# Recognizing an acidic helix and its adjoining loop on CutA1

A polar protein surface is already well served by water. To bind it, an antibody must replace the hydrogen bonds it displaces, accommodate the charges it buries and use whatever nonpolar surface is available. This site on CutA1, the divalent ion tolerance protein, poses that problem with a glutamate-rich helix followed by a loop with exposed backbone.

Target sequence: MTDIVIAQTTVDDEDQAMALARGAVESKLAAGAHIDAPFTAVYWWKSEIETAREWRISYMTTVARLPELEAWVSERHSYEVPQWVTLPVTGGSGAYLSWVVEETTKL

Starting antibody Fv: VH: QVQLVQSGAEVKKPGASVKVSCKASGYTFTLYRLNWMRQAPGQGLEWMGWIFPGNGRTTYADKFQGRVTFTLDTSISTAYMELSRLRSDDTAVYYCARPDPDSPIAGLLKWGQGTLVTVSS VL: DVVMTQSPLSLPVTLGQPASISCRSSQSLLTSYGARFLHWYLQKPGQSPQLLIYLASNRAWGVPDRFSGSGSGTDFTLKISRVEAEDVGVYYCMQSLNGRSTFGQGTKLEIK

Co-folded model of the target and the binder:
Amino acid sequence: MTDIVIAQTTVDDEDQAMALARGAVESKLAAGAHIDAPFTAVYWWKSEIETAREWRISYMTTVARLPELEAWVSERHSYEVPQWVTLPVTGGSGAYLSWVVEETTKL
Amino acid sequence: QVQLVQSGAEVKKPGASVKVSCKASGYTFTLYRLNWMRQAPGQGLEWMGWIFPGNGRTTYADKFQGRVTFTLDTSISTAYMELSRLRSDDTAVYYCARPDPDSPIAGLLKWGQGTLVTVSS
Amino acid sequence: DVVMTQSPLSLPVTLGQPASISCRSSQSLLTSYGARFLHWYLQKPGQSPQLLIYLASNRAWGVPDRFSGSGSGTDFTLKISRVEAEDVGVYYCMQSLNGRSTFGQGTKLEIK
Repeated sequence: MTDIVIAQTTVDDEDQAMALARGAVESKLAAGAHIDAPFTAVYWWKSEIETAREWRISYMTTVARLPELEAWVSERHSYEVPQWVTLPVTGGSGAYLSWVVEETTKL
Repeated sequence: QVQLVQSGAEVKKPGASVKVSCKASGYTFTLYRLNWMRQAPGQGLEWMGWIFPGNGRTTYADKFQGRVTFTLDTSISTAYMELSRLRSDDTAVYYCARPDPDSPIAGLLKWGQGTLVTVSS
Repeated sequence: DVVMTQSPLSLPVTLGQPASISCRSSQSLLTSYGARFLHWYLQKPGQSPQLLIYLASNRAWGVPDRFSGSGSGTDFTLKISRVEAEDVGVYYCMQSLNGRSTFGQGTKLEIK
């Protein structure tokens, strides 16, 4: 297990996706953020099945920064209860993992 | 610099409605939630809800559901809180507030100056 | 909604002495990776509230280091190591879990 985590959320607005991705990286809460091409989401919400066009944001960050990143994203998110999931990074190249730690060190 | 400037004090009669404005500057208005709170004289703060200006989504505290409406005029970067069927216990200072767009700080860093609404017969 | 309970509600303190304010939530404010969705605000007389502590223990910019926050789960504490005259006001805790917020009742700090 490494100290690196991929954290993910989704939004239904491309400009918000960019703002949440850029803002997290600029604040050193993530080393990088990936915005996927839009996709169709199908899910239950308030007793109805909804279909939405969404963008996924995947943050490359550390376990140490994850609490601040979660709060930062949740307070700026357009959804009341957004998707927030984490994927542990079990390994990677030393240079890449070191870069993630370096770029998430507090200013 | 980020600023939130609210409309002036208002005096209303019971049963009326009030609409408080919050004009934002110094950031991209459509990309960040705007929260509304109130504080009755001598009382604590109450959270009323938020609006996301980019798509108009709202969340209202249960206590205010059905009486409060948040709206926007994005062309002038302004949010509005309208509270209907006013009662004397709606007398309060109303605040808008938001997170800081340029920092990792969580919580409501930027607050408007407050708007006193007095409800009296 | 999550209920936030502060104690004490009134806190007279001798200048230069420590002060401690407690905040308890009806539900855990801790997430699986350790985010603690609890914040502290100070409202000085005649002013809008100002953020002091975010995520239980982080000082906002410009907040003196005599202010510290601690706690987790349902129990949180704000401490002032040496109260100064400028610290007079009402202190509020606020939870922000799950996109909805609740304030505590407030603690009025006064110099006695």

All structures and binding effects described here are inferred by computation, and none is an experimental observation. Antibody residues are marked HC (heavy chain) or LC (light chain), and unmarked residues belong to the target. Numbering is sequential along each chain and follows no antibody scheme.

In the starting model, the LC lies along the helix from Leu66 to Glu75. The HC covers the end of that helix, the loop from His77 to Glu80 and a neighbouring patch around Gln16. Each candidate is made from, and compared with, the best design so far.

## The helix and the Glu80 edge

The first candidate combines HC D100W in CDR-H3 with LC N58W in CDR-L2, and predicted binding is far weaker. Originally, HC Asp100 hydrogen-bonds through its backbone to Arg76, while LC Asn58 only grazes Lys106. The variant cannot be placed reliably on the target, so its contacts are unknown. Two bulky indoles may be hard to accommodate, but neither can be singled out.

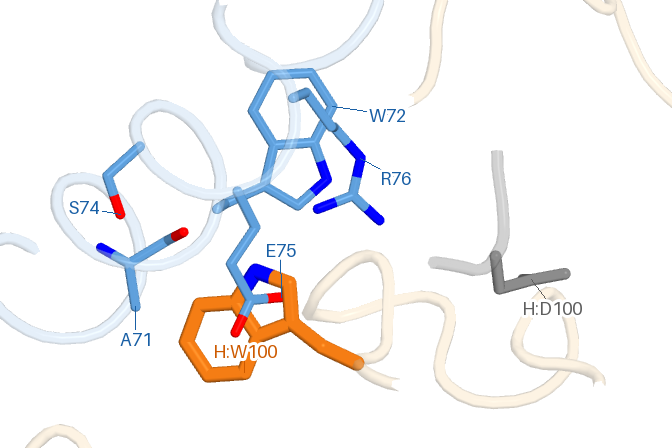
HC D100W is laid onto the earlier design's pose near Trp72, Glu75 and Arg76, with the old side chain gray, the new one orange and target residues blue. In every panel, a dashed line is a polar contact in that particular model; the text counts only contacts that most of the models share.

Pairing HC A106P in CDR-H3 with LC R100L in CDR-L3 leaves predicted binding essentially unchanged. HC Pro106 rests against Ala71, which alanine scarcely reaches, while LC Leu100 gives up the arginine's salt bridge to Glu80. The hydrogen bond from HC Thr59 to Glu80 also disappears. A gain and a loss may be cancelling, and the starting design stays.

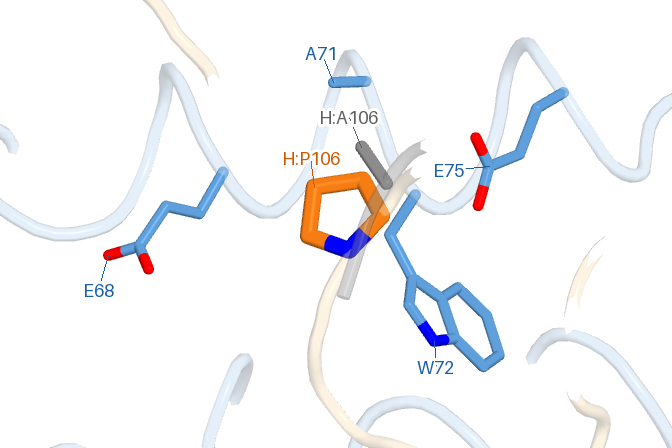
HC A106P is shown with Glu68, Ala71, Trp72 and Glu75.

With LC R100L alone, the modelled interaction gets weaker. Leucine makes only glancing contact with Glu80 and offers no positive charge to its carboxylate. LC Arg100 is retained, and the comparison suggests that the proline compensates for its loss in the preceding candidate.

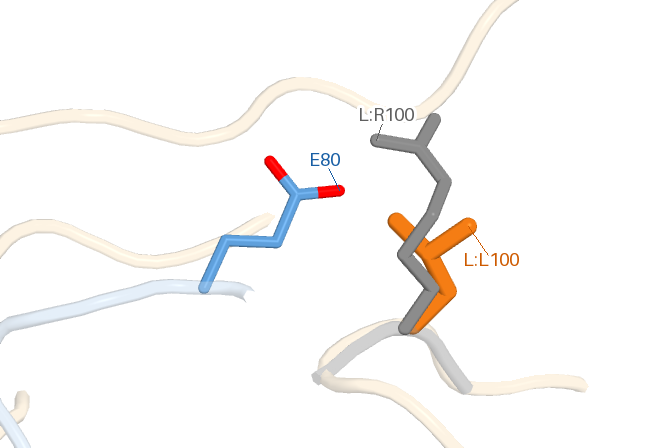
LC R100L is shown beside Glu80.

The next candidate joins HC A106P to LC Y33T in CDR-L1 and is predicted to bind better. The proline again meets Ala71, and its ring may also stiffen CDR-H3. LC Tyr33 lies against Leu66 and Thr86, whereas the smaller threonine keeps Leu66 and hydrogen-bonds to Glu70. Nearby, LC Tyr54 gains a hydrogen bond to Glu68. Hydroxyl donors plausibly suit this acidic face, although the two edits' shares are not isolated. Both are carried forward.

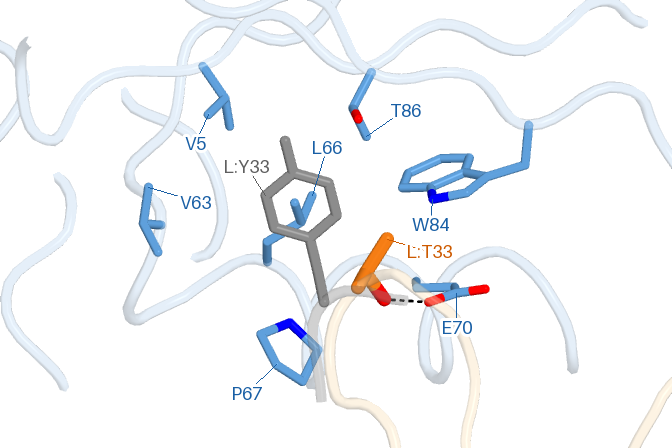
LC Y33T is shown among Leu66, Pro67, Glu70, Trp84 and Thr86.

## The loop backbone and the Gln16 patch

HC L31N and HC R33K, both in CDR-H1, together reduce predicted binding. In the best design so far, HC Leu31 touches Asp15 and Gln16, while asparagine merely brushes Ala19. HC Arg33 hydrogen-bonds to the backbone of Ser74, His77 and Tyr79. Lysine misses Tyr79, and HC Thr59 also loses Glu80. Arginine's broad guanidinium may span these backbone carbonyls more readily than lysine's compact ammonium group.

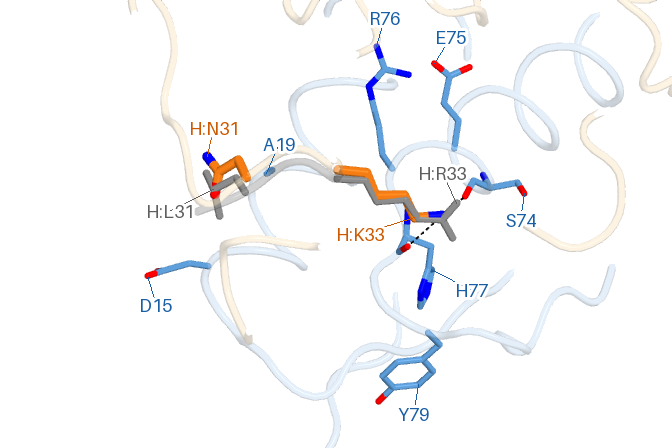
HC R33K and HC L31N are shown with Asp15, Ala19, Ser74, His77 and Tyr79.

A candidate carrying HC R57D in CDR-H2 and HC I105H in CDR-H3 is predicted to bind worse. HC Arg57 forms a salt bridge with Asp12 and leans on Tyr79. Aspartate does neither and places a negative charge near an acidic residue. HC position 105 is marginal to the interface with either side chain, though HC Ser103 loses its backbone hydrogen bond to Trp72. The charge reversal is the likelier cause, but it is not tested alone.

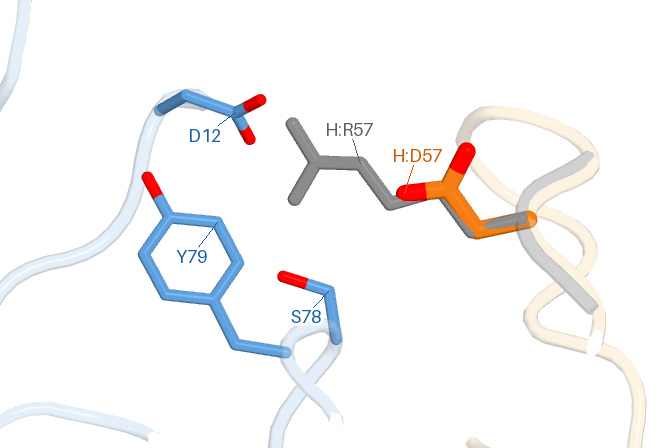
HC R57D is shown with Asp12, Ser78 and Tyr79.

When HC L31W accompanies HC R33N, predicted binding is weaker. The tryptophan contacts Ala19 and makes a backbone hydrogen bond to Gln16. The short HC Asn33, however, keeps only the His77 backbone bond, and contacts with Glu80 are lost from HC Trp50, HC Thr59 and LC Arg100. A looser hold on the loop probably outweighs the additions at the rim.

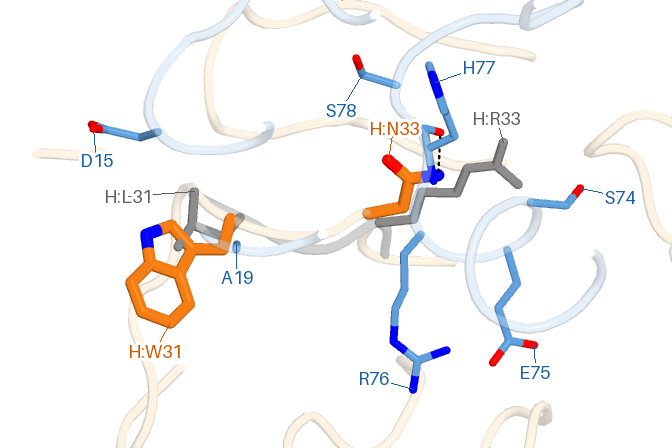
HC R33N and HC L31W are shown near Asp15, Ala19 and the stretch from Ser74 to Ser78.

Combining HC L31N with HC L109Y in CDR-H3 makes no appreciable difference to predicted binding. HC position 31 trades Asp15 and Gln16 for Ala19, and neither residue at HC position 109 keeps in contact with the target. Elsewhere, HC Pro104 gains Leu29 while LC Tyr54 loses its bond to Glu68. Neither edit is kept.

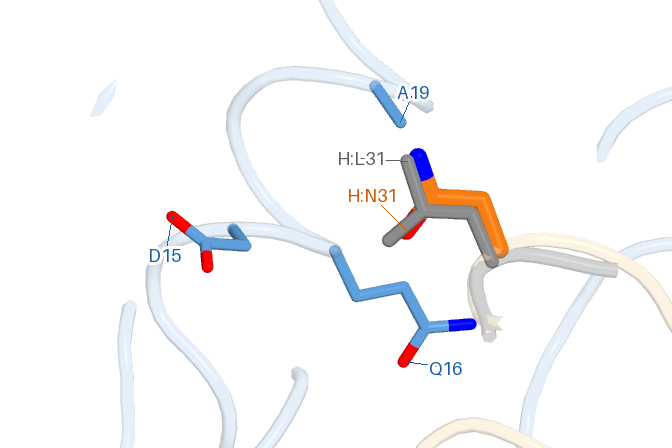
HC L31N is shown with Asp15, Gln16 and Ala19.

HC G54S, in CDR-H2, leaves the modelled interaction about as strong as before. Neither glycine nor serine engages the target consistently, although nearby HC Phe52 picks up His77. There seems to be room for a small side chain, but the edit is not carried forward.

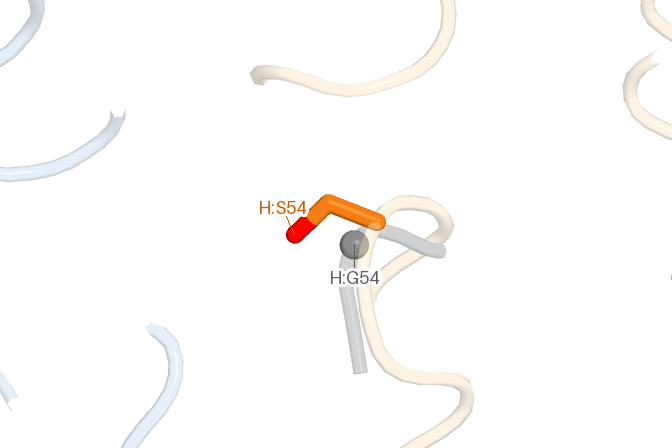
HC G54S is shown with no target residue close enough to draw.

With HC L31N by itself, predicted binding is unchanged. Exchanging leucine's contacts with Asp15 and Gln16 for asparagine's contact with Ala19 appears to be an even trade, and leucine stays. This points to the lysine as the source of the loss in the earlier pairing of HC L31N and HC R33K.

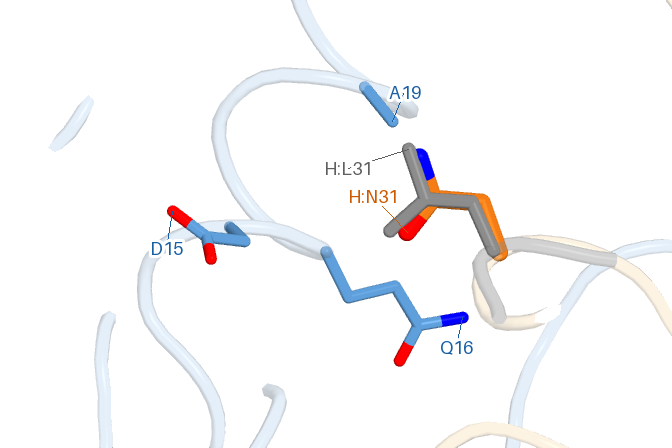
The single edit HC L31N is shown beside Asp15, Gln16 and Ala19.

## Around Arg76, Ser78 and Pro67

The HC D100G candidate is predicted to bind about as well as the best design so far. Glycine preserves the hydrogen bond to Arg76, since that bond uses the antibody's main chain. The aspartate side chain therefore seems dispensable, though it remains in the design. Tolerating the removal of a side chain does not imply room for a large one such as tryptophan.

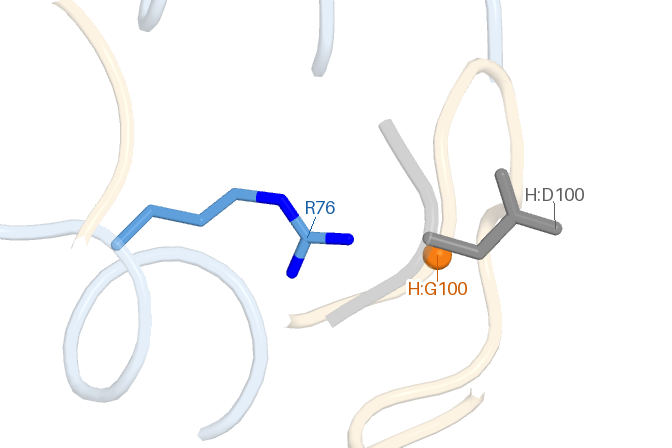
HC D100G is shown next to Arg76.

Under the CDR-H2 edits HC F52L and HC N55V, the modelled interaction gets weaker. Leucine keeps phenylalanine's partners, Gln16 and Ser78. Valine meets Asp13, in place of asparagine's faint contacts with Asp12 and Ser78. HC Trp50 loses Tyr79, although HC Arg33 and HC Arg57 gain bonds to the target backbone. These mixed changes give no clear explanation, but a lost aromatic face or a nonpolar group beside a carboxylate could each be costly.

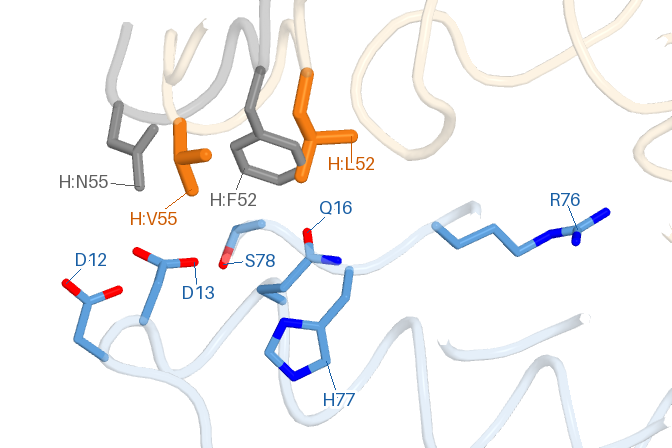
HC F52L and HC N55V are shown with Asp12, Asp13, Gln16 and Ser78.

LC A35W in CDR-L1 and LC L55M in CDR-L2 give a candidate whose predicted binding is greatly reduced. Tryptophan touches Pro67 just as alanine does, while methionine keeps Ala71 but loses Glu68. The hydrogen bond from LC Thr31 to Glu70 also goes. Crowding against the helix is plausible, but these modest contact changes do not fully account for so large a drop.

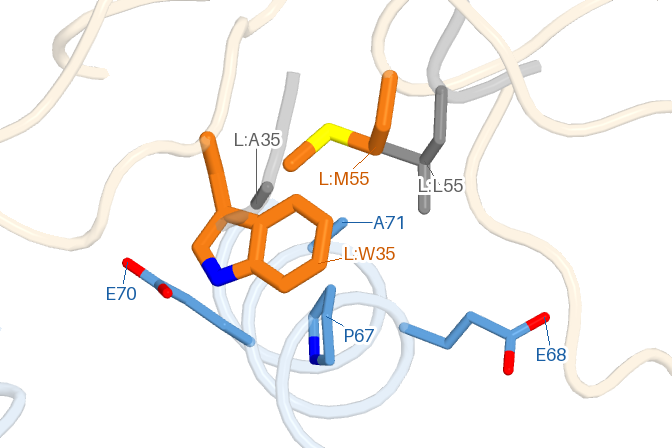
LC L55M and LC A35W are shown along Pro67, Glu68, Glu70 and Ala71.

## CDR-H1 and its neighbours

With HC F29D in CDR-H1, predicted binding is improved. Neither side chain has a lasting contact with the target, so the effect is presumably indirect, perhaps a shift in how CDR-H1 sits. HC Arg33 gains hydrogen bonds to Ser74 and the Glu80 backbone, plus a main-chain bond with Glu75. In exchange, HC Leu31 loses Asp15, HC Trp50 loses Tyr79 and HC Ser103 loses Trp72. The edit joins the best design so far.

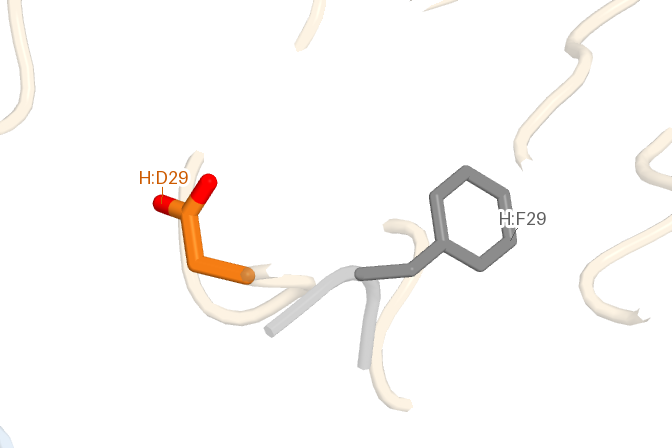
HC F29D is shown with no target residue within drawing distance.

On this new background, HC L31N with HC L109Y leaves predicted binding level. Asparagine keeps Gln16 and adds Ala19, while the tyrosine finds no stable partner. Among other shifts, LC Thr31 gains a bond to Glu70, but HC Arg33 loses one to Ser74 and HC Arg98 comes near the like-charged Arg76. These changes may offset each other, and the pair is set aside.

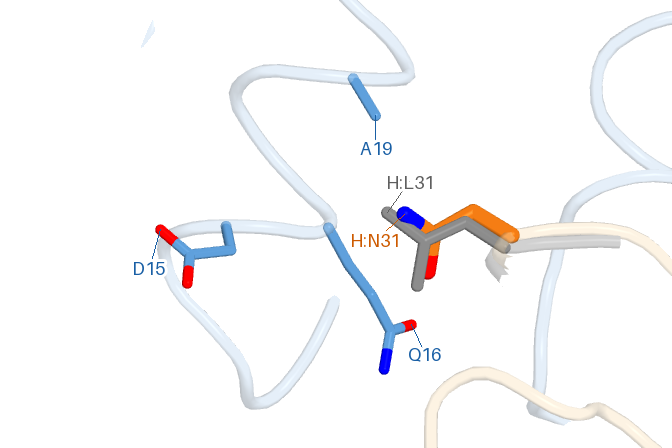
HC L31N is shown facing Asp15, Gln16 and Ala19.

HC R33K, now made alone, produces no clear change in predicted binding. Lysine lacks arginine's bonds to His77 and Glu80 but holds the backbone of Ser74, Glu75 and Tyr79, and HC Trp50 regains Tyr79. Both earlier replacements at this position lose the Tyr79 backbone bond, so keeping it may explain the tolerance in the presence of HC Asp29. Arginine stays.

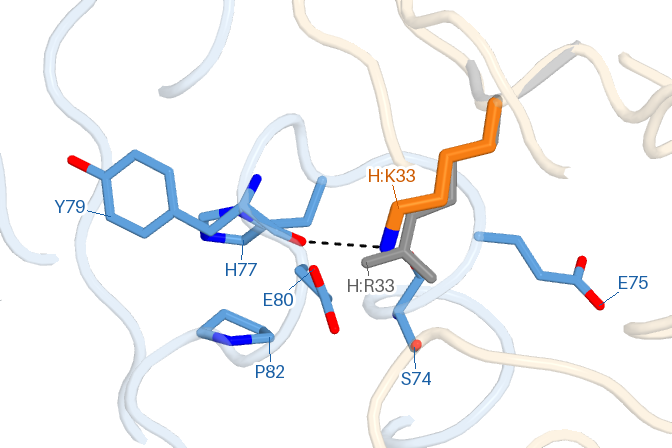
HC R33K is shown with Ser74, Glu75, His77, Tyr79 and Glu80.

When HC L31N and HC G54S are combined, the modelled interaction gets stronger. Asparagine contacts both Gln16 and Ala19, where leucine reaches only Gln16, and serine comes just within reach of Gln16. LC Thr31 gains its bond to Glu70 as HC Arg33 loses one to Ser74. Small polar groups may jointly suit the glutamine's surroundings. Each edit alone is neutral before HC F29D, but serine is not tested alone afterwards, so cooperation remains an inference. Both are kept.

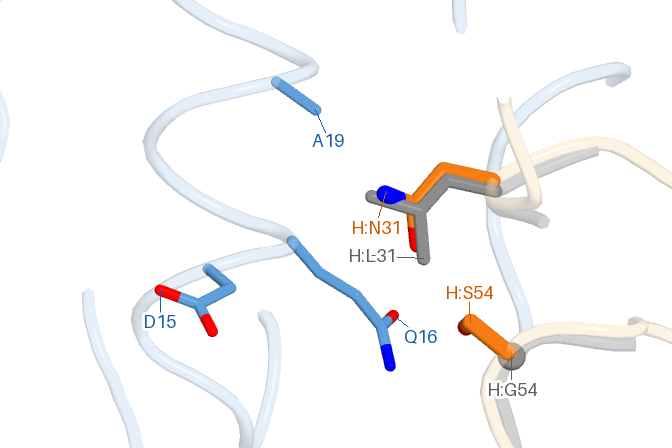
HC L31N and HC G54S are shown with Asp15, Gln16 and Ala19.

## The interface as a whole

The best design overall carries HC F29D, L31N, G54S and A106P together with LC Y33T. It is predicted to bind far better than the starting antibody, and its interface is modelled with confidence.

Final sequence: VH: QVQLVQSGAEVKKPGASVKVSCKASGYTDTNYRLNWMRQAPGQGLEWMGWIFPSNGRTTYADKFQGRVTFTLDTSISTAYMELSRLRSDDTAVYYCARPDPDSPIPGLLKWGQGTLVTVSS VL: DVVMTQSPLSLPVTLGQPASISCRSSQSLLTSTGARFLHWYLQKPGQSPQLLIYLASNRAWGVPDRFSGSGSGTDFTLKISRVEAEDVGVYYCMQSLNGRSTFGQGTKLEIK

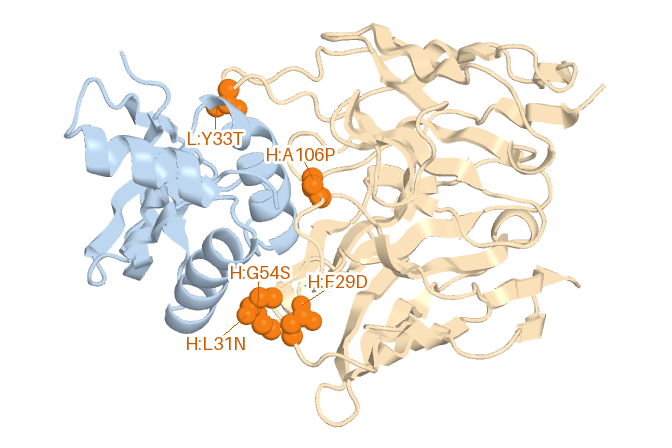
The whole final complex is shown with the target pale blue, the antibody pale orange and the side chains that differ from the start as orange spheres.

At the centre of this site, the predictions favor a long, positively charged hydrogen-bond donor at HC position 33, reaching the backbone between Ser74 and Glu80. Arginine serves throughout, whereas lysine depends on its surroundings. On either side, they favor arginines paired with carboxylates: LC Arg100 with Glu80 and, less directly supported, HC Arg57 with Asp12. Aromatic HC Trp50 and HC Phe52 and polar HC Asn55 and HC Thr59 complete the hold on the loop.

Along the helix, the preferred design places hydroxyls at LC Thr31, LC Thr33 and LC Tyr54 against the glutamates, and nonpolar HC Pro106, LC Ala35, LC Phe37 and LC Leu55 around Pro67 and Ala71. Near Gln16, it uses small polar residues at HC positions 31 and 54, while HC Asp29 appears to help without touching the target.

The predictions argue against removing or reversing the flanking positive charges, shortening HC position 33 to asparagine, making HC positions 52 and 55 both aliphatic, or adding tryptophan bulk beside the helix. Most of those warnings come from paired edits. Overall, they favor a binder that meets this surface with well-placed donors and compact, closely fitting side chains.